# An antibody Fv against an Acinetobacter carboxypeptidase regulatory-like domain protein

The target was a carboxypeptidase regulatory-like domain-containing protein from Acinetobacter johnsonii, and the sequence used may represent just one of its domains.

Target sequence: MTDYAGFPELKKHFKIGYVRFVVNSTYHGSGAIDGDITKEMVNYANAKICVFDRINRALIWEFSPNTDGRYSVRNINPNREYFILAFDNAREYNAVIEDMVKPYDLLQ

The site combined a polar surface of strands, bearing arginines and aspartates, with loop residues that included a largely hydrophobic C-terminal tail. The binder was an antibody Fv, made of heavy-chain and light-chain variable domains.

Starting sequences: VH: QVQLVQSGAEVKKPGSSVKVSCKASGGTFDDYAYIWVRQAPGQGLEWMGRILPEYDHTNYAQKFQGRVTITADKSTTTAYMELSSLRSEDTAVYYCARHDLSYPGDPADDWGQGTLVTVSS VL: DIQMTQSPSTLSASVGDRVTITCRASQSIGYYLAWYQQKPGKAPKLLIYKAYRLQSGVPSRFSGSGSGTEFTLTISSLQPDDFATYYCQQNYKPPYTFGQGTKLEIK

All structures and binding effects described here were computed, and none was measured. Residues are numbered sequentially along each chain, without an antibody numbering scheme. Each variant was made from, and compared with, the parent sequence, meaning the best design at that point.

## The light chain and CDR-H3 at the strands and tail

Under light-chain R53K, predicted binding to the target was essentially unaffected. Arginine at this CDR-L2 position had formed a salt bridge with target Asp36, and lysine kept the bridge while resting against the same residue. The light-chain Asn91 backbone also gained a hydrogen bond to target Tyr104. Either positive side chain appeared to suit the aspartate, and the starting design remained the parent sequence.

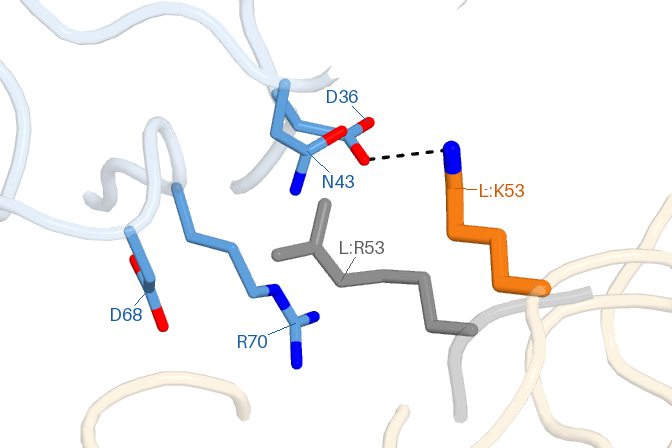
Light-chain R53K is shown with the old side chain in gray, the new one in orange, and target Asp36, Asn43, Asp68 and Arg70 in blue. Here and below, any dashes link polar atoms that lie close in one sampled model; only those that persist from model to model count as bonds in the text.

The variant combining heavy-chain N59I+D106E with light-chain Y92S seemed to have about the same computed affinity as the parent sequence. In CDR-H3, Glu106 behaved like the aspartate, pairing with target Arg70 while lying near the like charge of target Asp34. The hydrogen bonds from heavy-chain Asn59 and the light-chain Tyr92 backbone to target Gln108 disappeared, as did other contacts with target Tyr104 and Leu106. New links from heavy-chain Glu54 to target Lys15 and from light-chain Tyr49 to target Arg70 may have compensated. The variant was not kept.

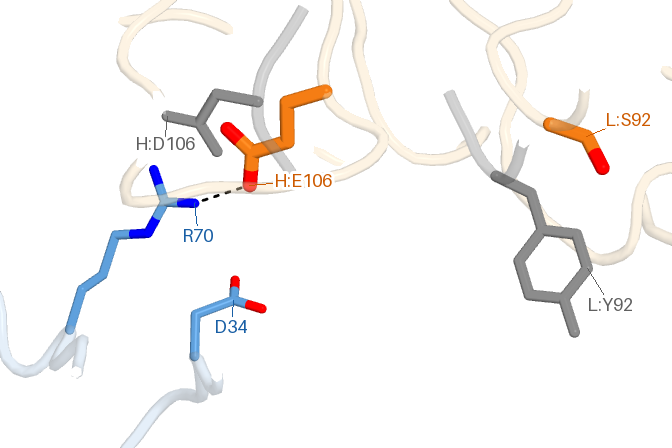
Heavy-chain D106E and light-chain Y92S are shown with target Asp34 and Arg70.

When heavy-chain L101F and light-chain R53Y were made together, predicted binding went down sharply. Leu101 in CDR-H3 had lain against target Arg74, and light-chain Arg53 had paired with target Asp36. The variant could not be placed reliably on the target, so its contacts were unknown. A ring too bulky for position 101 and the loss of charge at position 53 were both plausible causes. The parent sequence stood.

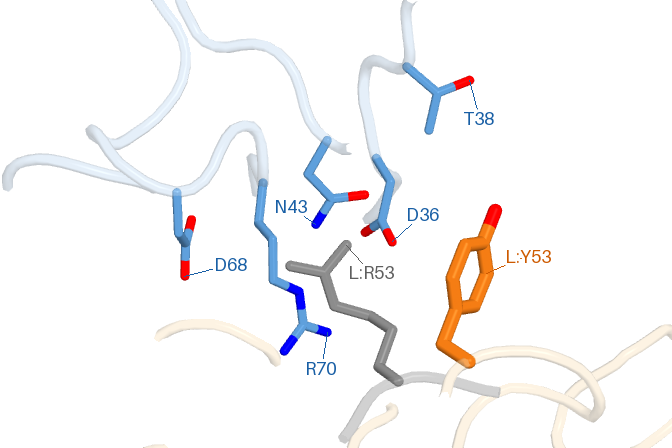
Light-chain R53Y is shown with target Asp36, Thr38, Asn43, Asp68 and Arg70.

Under heavy-chain Y103F+G105R with light-chain R53K, modelled binding was better. Tyr103 in CDR-H3 had hydrogen-bonded to target Asn66 and leaned on Arg70. Phenylalanine gave up that bond but settled across target Asp34, Arg70, Tyr71 and Ser72. Heavy-chain Gly105 had only grazed target Asp34, whereas arginine reached target Tyr104 and lay against it. Light-chain Lys53 kept the salt bridge to target Asp36, and light-chain Lys50 joined it, although CDR-L3 lost its contacts with target Gln108.

Since R53K alone had changed little, broader CDR-H3 packing was the likelier source of the gain, but the heavy-chain substitutions were not introduced separately. All three substitutions were carried forward.

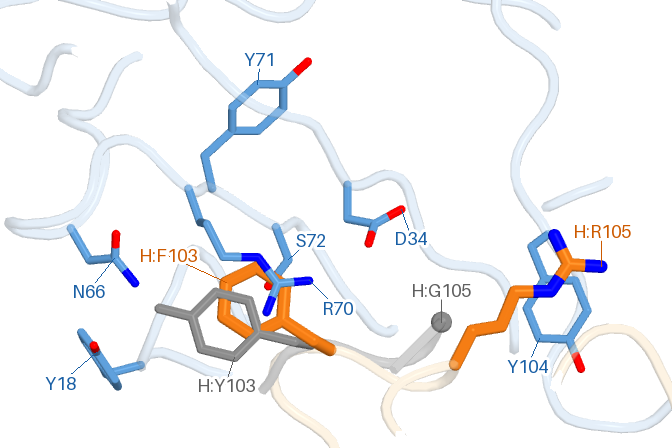
Heavy-chain Y103F+G105R is shown with target residues including Asp34, Asn66, Arg70, Tyr71, Ser72 and Tyr104.

## CDR-H2 and the surface from target Arg74 to Leu107

The heavy-chain E54Y variant's predicted affinity was apparently level with that of the parent sequence. Glutamate had made a salt bridge to target Arg74 and a hydrogen bond to Asn75, while tyrosine merely brushed Asn75. Those polar contacts may have been worth little overall, as often happens when water competes for the same groups. Glutamate stayed.

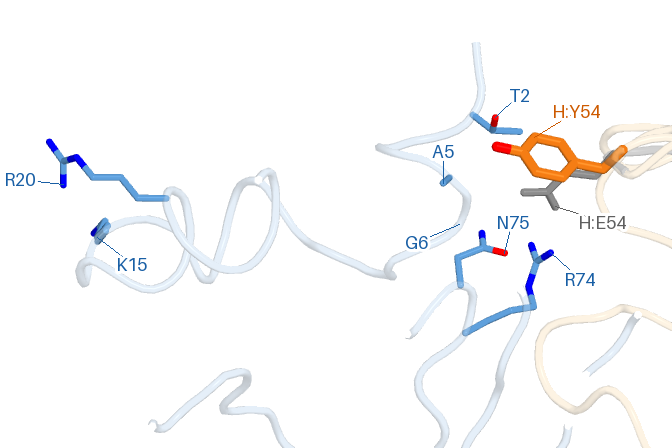
Heavy-chain E54Y is shown with target residues including Lys15, Arg20, Arg74 and Asn75.

When heavy-chain L52F was made, computed binding went down. Leucine had sat against target Leu106, and phenylalanine touched both Leu106 and Leu107, so the contacts alone did not explain the decline. The rigid ring may have fitted the tail less comfortably than the smaller, branched side chain. Leucine was retained.

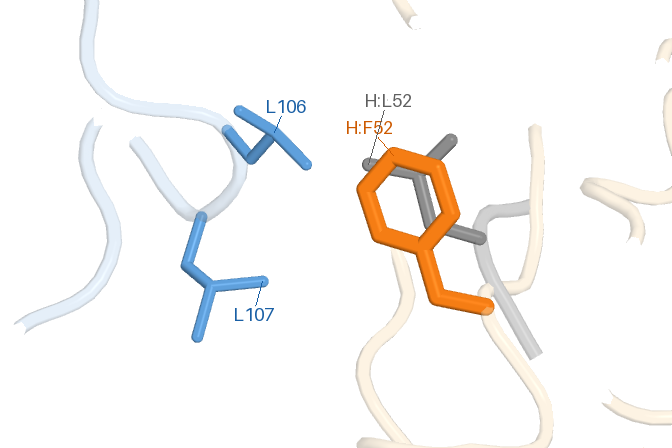
Heavy-chain L52F is shown with target Leu106 and Leu107.

Under heavy-chain H57L+F103W, binding was predicted to be worse. Leu57 in CDR-H2 still touched target Leu107 but could not replace the histidine's hydrogen bond to its backbone. Trp103 in CDR-H3 kept contact with target Asp34 and Arg70 but no longer covered Tyr71 and Ser72. The Fv shifted on the target, separating heavy-chain Leu52 from target Leu106 and breaking the bond from heavy-chain Glu54 to target Asn75. Either the missing polar anchor or the larger ring could have been responsible, and neither substitution was kept.

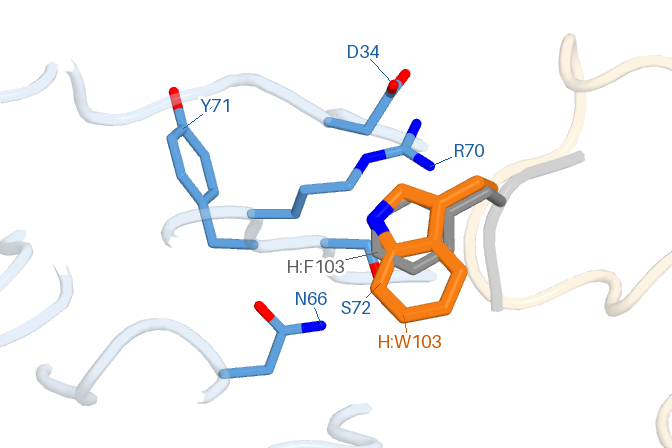
Heavy-chain F103W is shown with target Asp34, Asn66, Arg70, Tyr71 and Ser72.

The variant carrying heavy-chain Y55I+L101A and light-chain Y92R had a lower expected affinity than the parent sequence. Tyr55 in CDR-H2 had hydrogen-bonded to target Arg74 and Asn75 while lying against Asn75, Leu106 and Leu107. Isoleucine, shorter and without a hydroxyl, only skimmed Arg74 and Leu107. Heavy-chain Ala101 kept a backbone hydrogen bond to target Arg74 but lost the leucine's packing. Light-chain Arg92 scarcely reached target Tyr104, from a position that had made no lasting contact.

Heavy-chain Leu52 also lost its packing against the tail, and heavy-chain His57 its hydrogen bond there. Removing Tyr55 may have loosened this whole patch, although its share of the outcome was not isolated. The variant was set aside.

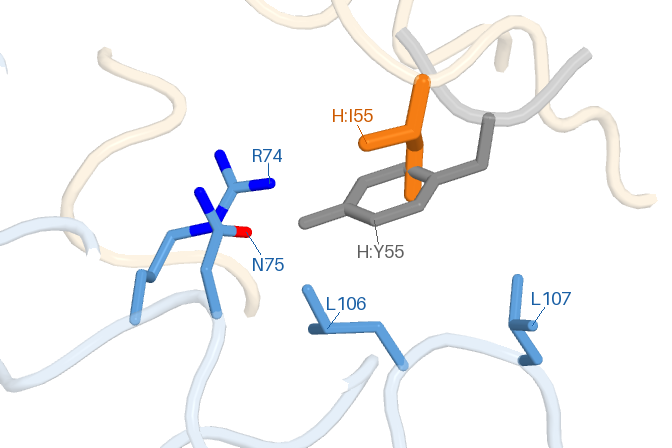
Heavy-chain Y55I is shown with target Arg74, Asn75, Leu106 and Leu107.

## The heavy chain around target Tyr18 and Arg74

When heavy-chain S102N was made, predicted binding went up. Serine at this CDR-H3 position had hydrogen-bonded to the backbone of target Gly17 and, through its own backbone, to target Ser72. Asparagine instead nestled against target Tyr18 and Arg74 and hydrogen-bonded to the arginine, while neighbouring heavy-chain Leu101 gained contact with target Leu106. The longer amide side chain probably suited this spot because it offered both a flat packing surface and a hydrogen-bond acceptor. This variant became the parent sequence.

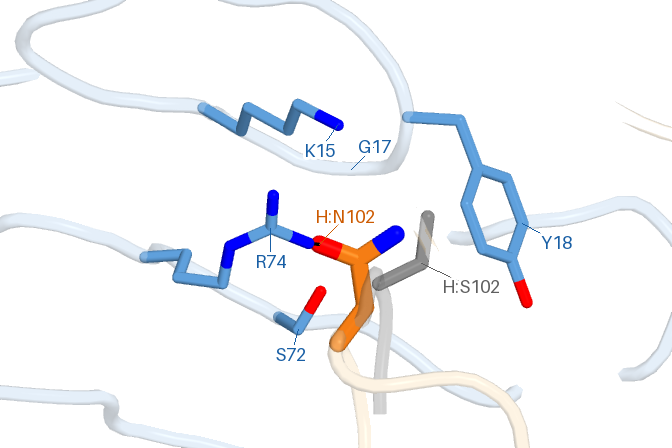
Heavy-chain S102N is shown with target Lys15, Gly17, Tyr18, Ser72 and Arg74.

Under heavy-chain E54R+L101K, modelled binding was far worse. In the parent sequence, Glu54 had formed salt bridges with target Arg20 and Arg74, and Leu101 had touched target Arg74 and Leu106. No dependable bound arrangement emerged for the variant. Because tyrosine had earlier been tolerated at position 54, losing the acid seemed an insufficient explanation. Repulsion between the new positive charges and the target's arginines, loss of the leucine's fit, or both were more likely. Neither substitution was carried forward.

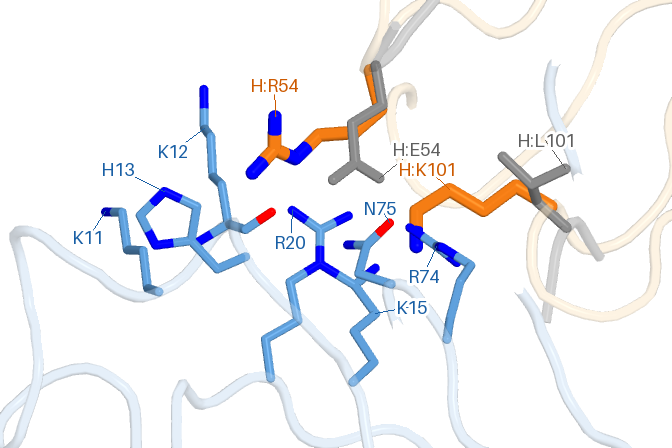
Heavy-chain E54R+L101K is laid onto the parent sequence's pose, with target residues including Lys15, Arg20, Arg74 and Asn75.

The heavy-chain L101Y variant's computed affinity was far lower than that of the parent sequence. Tyrosine preserved the leucine's contacts with target Arg74 and Leu106 and even added a hydrogen bond to the Leu106 backbone, but heavy-chain Leu52 lost its contact with that residue. These changes hardly accounted for so large a drop. Crowding by the ring was one possibility, consistent with the earlier variant containing L101F. Leucine stayed.

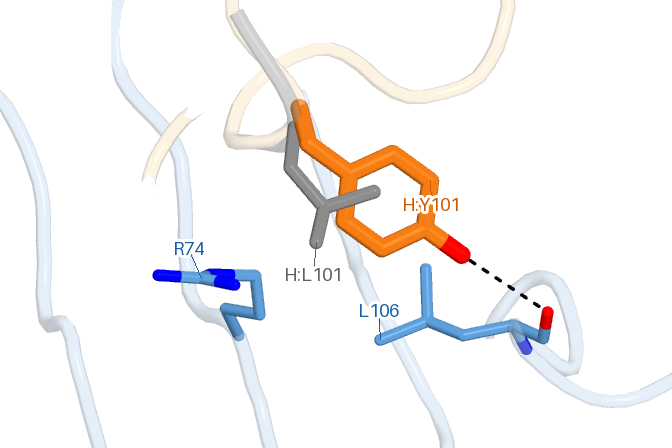
Heavy-chain L101Y is shown with target Arg74 and Leu106.

## The rim of the interface

When light-chain Y49D+Y92D was made, expected binding went up. Tyr49 in the framework had made only glancing contact with target Arg70, and aspartate there had no consistent partner. In CDR-L3, Tyr92 had just brushed target Tyr104, whereas Asp92 hydrogen-bonded to it through its own backbone. Light-chain Lys50 meanwhile lost its salt bridges to target Asp34 and Asp36.

The contacts gave no clear explanation for the gain. A more negative Fv may have better complemented the site's basic residues, but neither substitution was tested alone. Both entered the parent sequence.

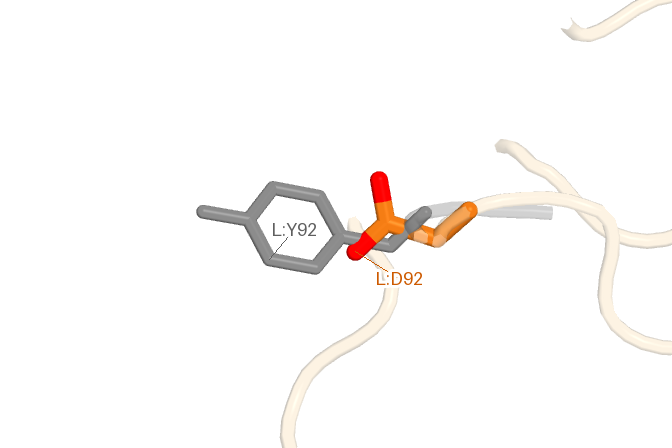
Light-chain Y92D is shown, with no target residue near enough to be drawn.

Under heavy-chain D30E, predicted binding was largely unaffected. Aspartate and glutamate at this CDR-H1 position each made only marginal contact with target Arg74. Adjacent heavy-chain Asp31 gained a salt bridge to target Arg20 without evident benefit. A longer side chain of the same charge seemed to matter little at this edge, and the parent sequence stood.

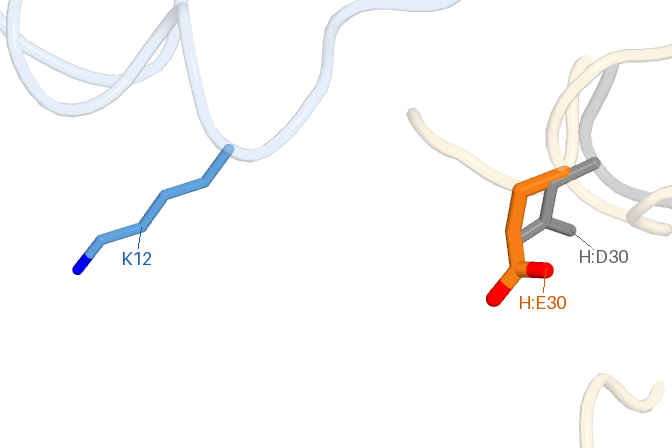
Heavy-chain D30E is shown with target Lys12.

## CDR-H3 against the strands and target Tyr104

The heavy-chain F103P variant's modelled affinity was much lower than that of the parent sequence. Phenylalanine had spanned target Tyr18, Asp34, Arg70, Tyr71 and Ser72, of which proline reached only Asp34. The backbone hydrogen bond that heavy-chain Asn102 made to target Ser72 in this parent sequence also vanished. Proline probably both removed a broad packing surface and constrained the loop unfavorably. Phenylalanine was retained.

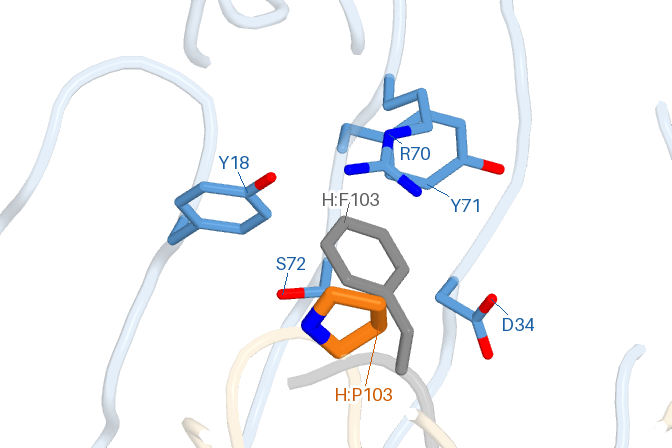
Heavy-chain F103P is shown with target Tyr18, Asp34, Arg70, Tyr71 and Ser72.

When heavy-chain R105M was made, predicted binding went down. Methionine lay against target Tyr104 as arginine had, and heavy-chain Asp31 gained a salt bridge to target Arg20, so no lost contact explained the result. Arginine's flat, charged end can interact favorably with an aromatic ring, which may have given it an advantage over a neutral side chain. Arginine was kept.

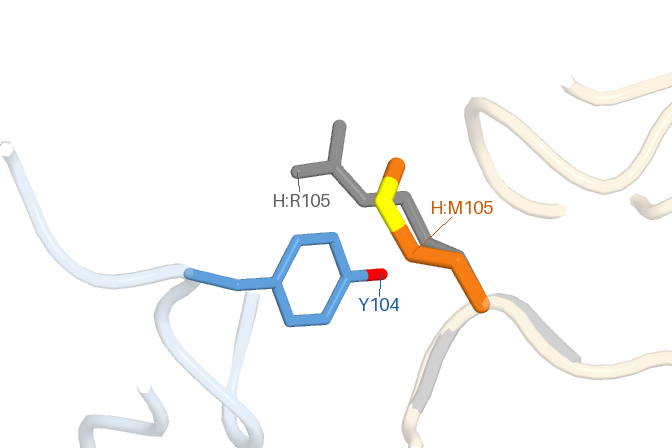
Heavy-chain R105M is shown with target Tyr104.

## The interface as a whole

The best design carried heavy-chain S102N+Y103F+G105R and light-chain Y49D+R53K+Y92D. Its predicted binding was far better than that of the starting design, and its interface was modelled with confidence.

Final sequences: VH: QVQLVQSGAEVKKPGSSVKVSCKASGGTFDDYAYIWVRQAPGQGLEWMGRILPEYDHTNYAQKFQGRVTITADKSTTTAYMELSSLRSEDTAVYYCARHDLNFPRDPADDWGQGTLVTVSS VL: DIQMTQSPSTLSASVGDRVTITCRASQSIGYYLAWYQQKPGKAPKLLIDKAYKLQSGVPSRFSGSGSGTEFTLTISSLQPDDFATYYCQQNDKPPYTFGQGTKLEIK

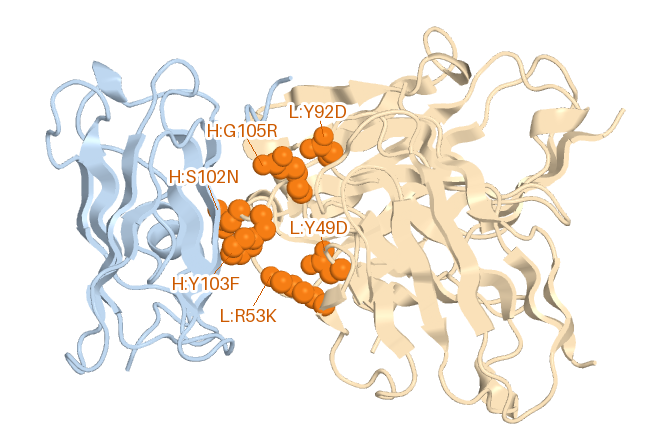
The whole final complex is shown with the target in pale blue, the Fv in pale orange, and the side chains that differ from the start as orange spheres.

The predictions favored a closely fitted heavy-chain CDR-H3, with a medium-sized aliphatic Leu101 against target Arg74, the Asn102 amide at target Tyr18 and Arg74, the Phe103 ring across the strands, and Arg105 against target Tyr104. Single substitutions supported each of these choices. In CDR-H2, they favored the compact Leu52 against target Leu106. Heavy-chain Tyr55 and His57, which combined packing with hydrogen bonds, also looked worth preserving, though that evidence came from combined substitutions.

In the light chain, the predictions accepted either lysine or arginine at position 53, opposite target Asp36, and favored aspartates at positions 49 and 92 as a pair. Heavy-chain position 30 tolerated glutamate, and position 54 tolerated tyrosine.

Within the heavy chain, they disfavored aromatic rings at positions 52 and 101, proline at 103 and methionine at 105. Less directly, they argued against tryptophan at 103 and against positive charges at 54 and 101, facing the target's arginines. At this site they appeared to reward side chains of suitable shape and charge more than added bulk or extra contacts.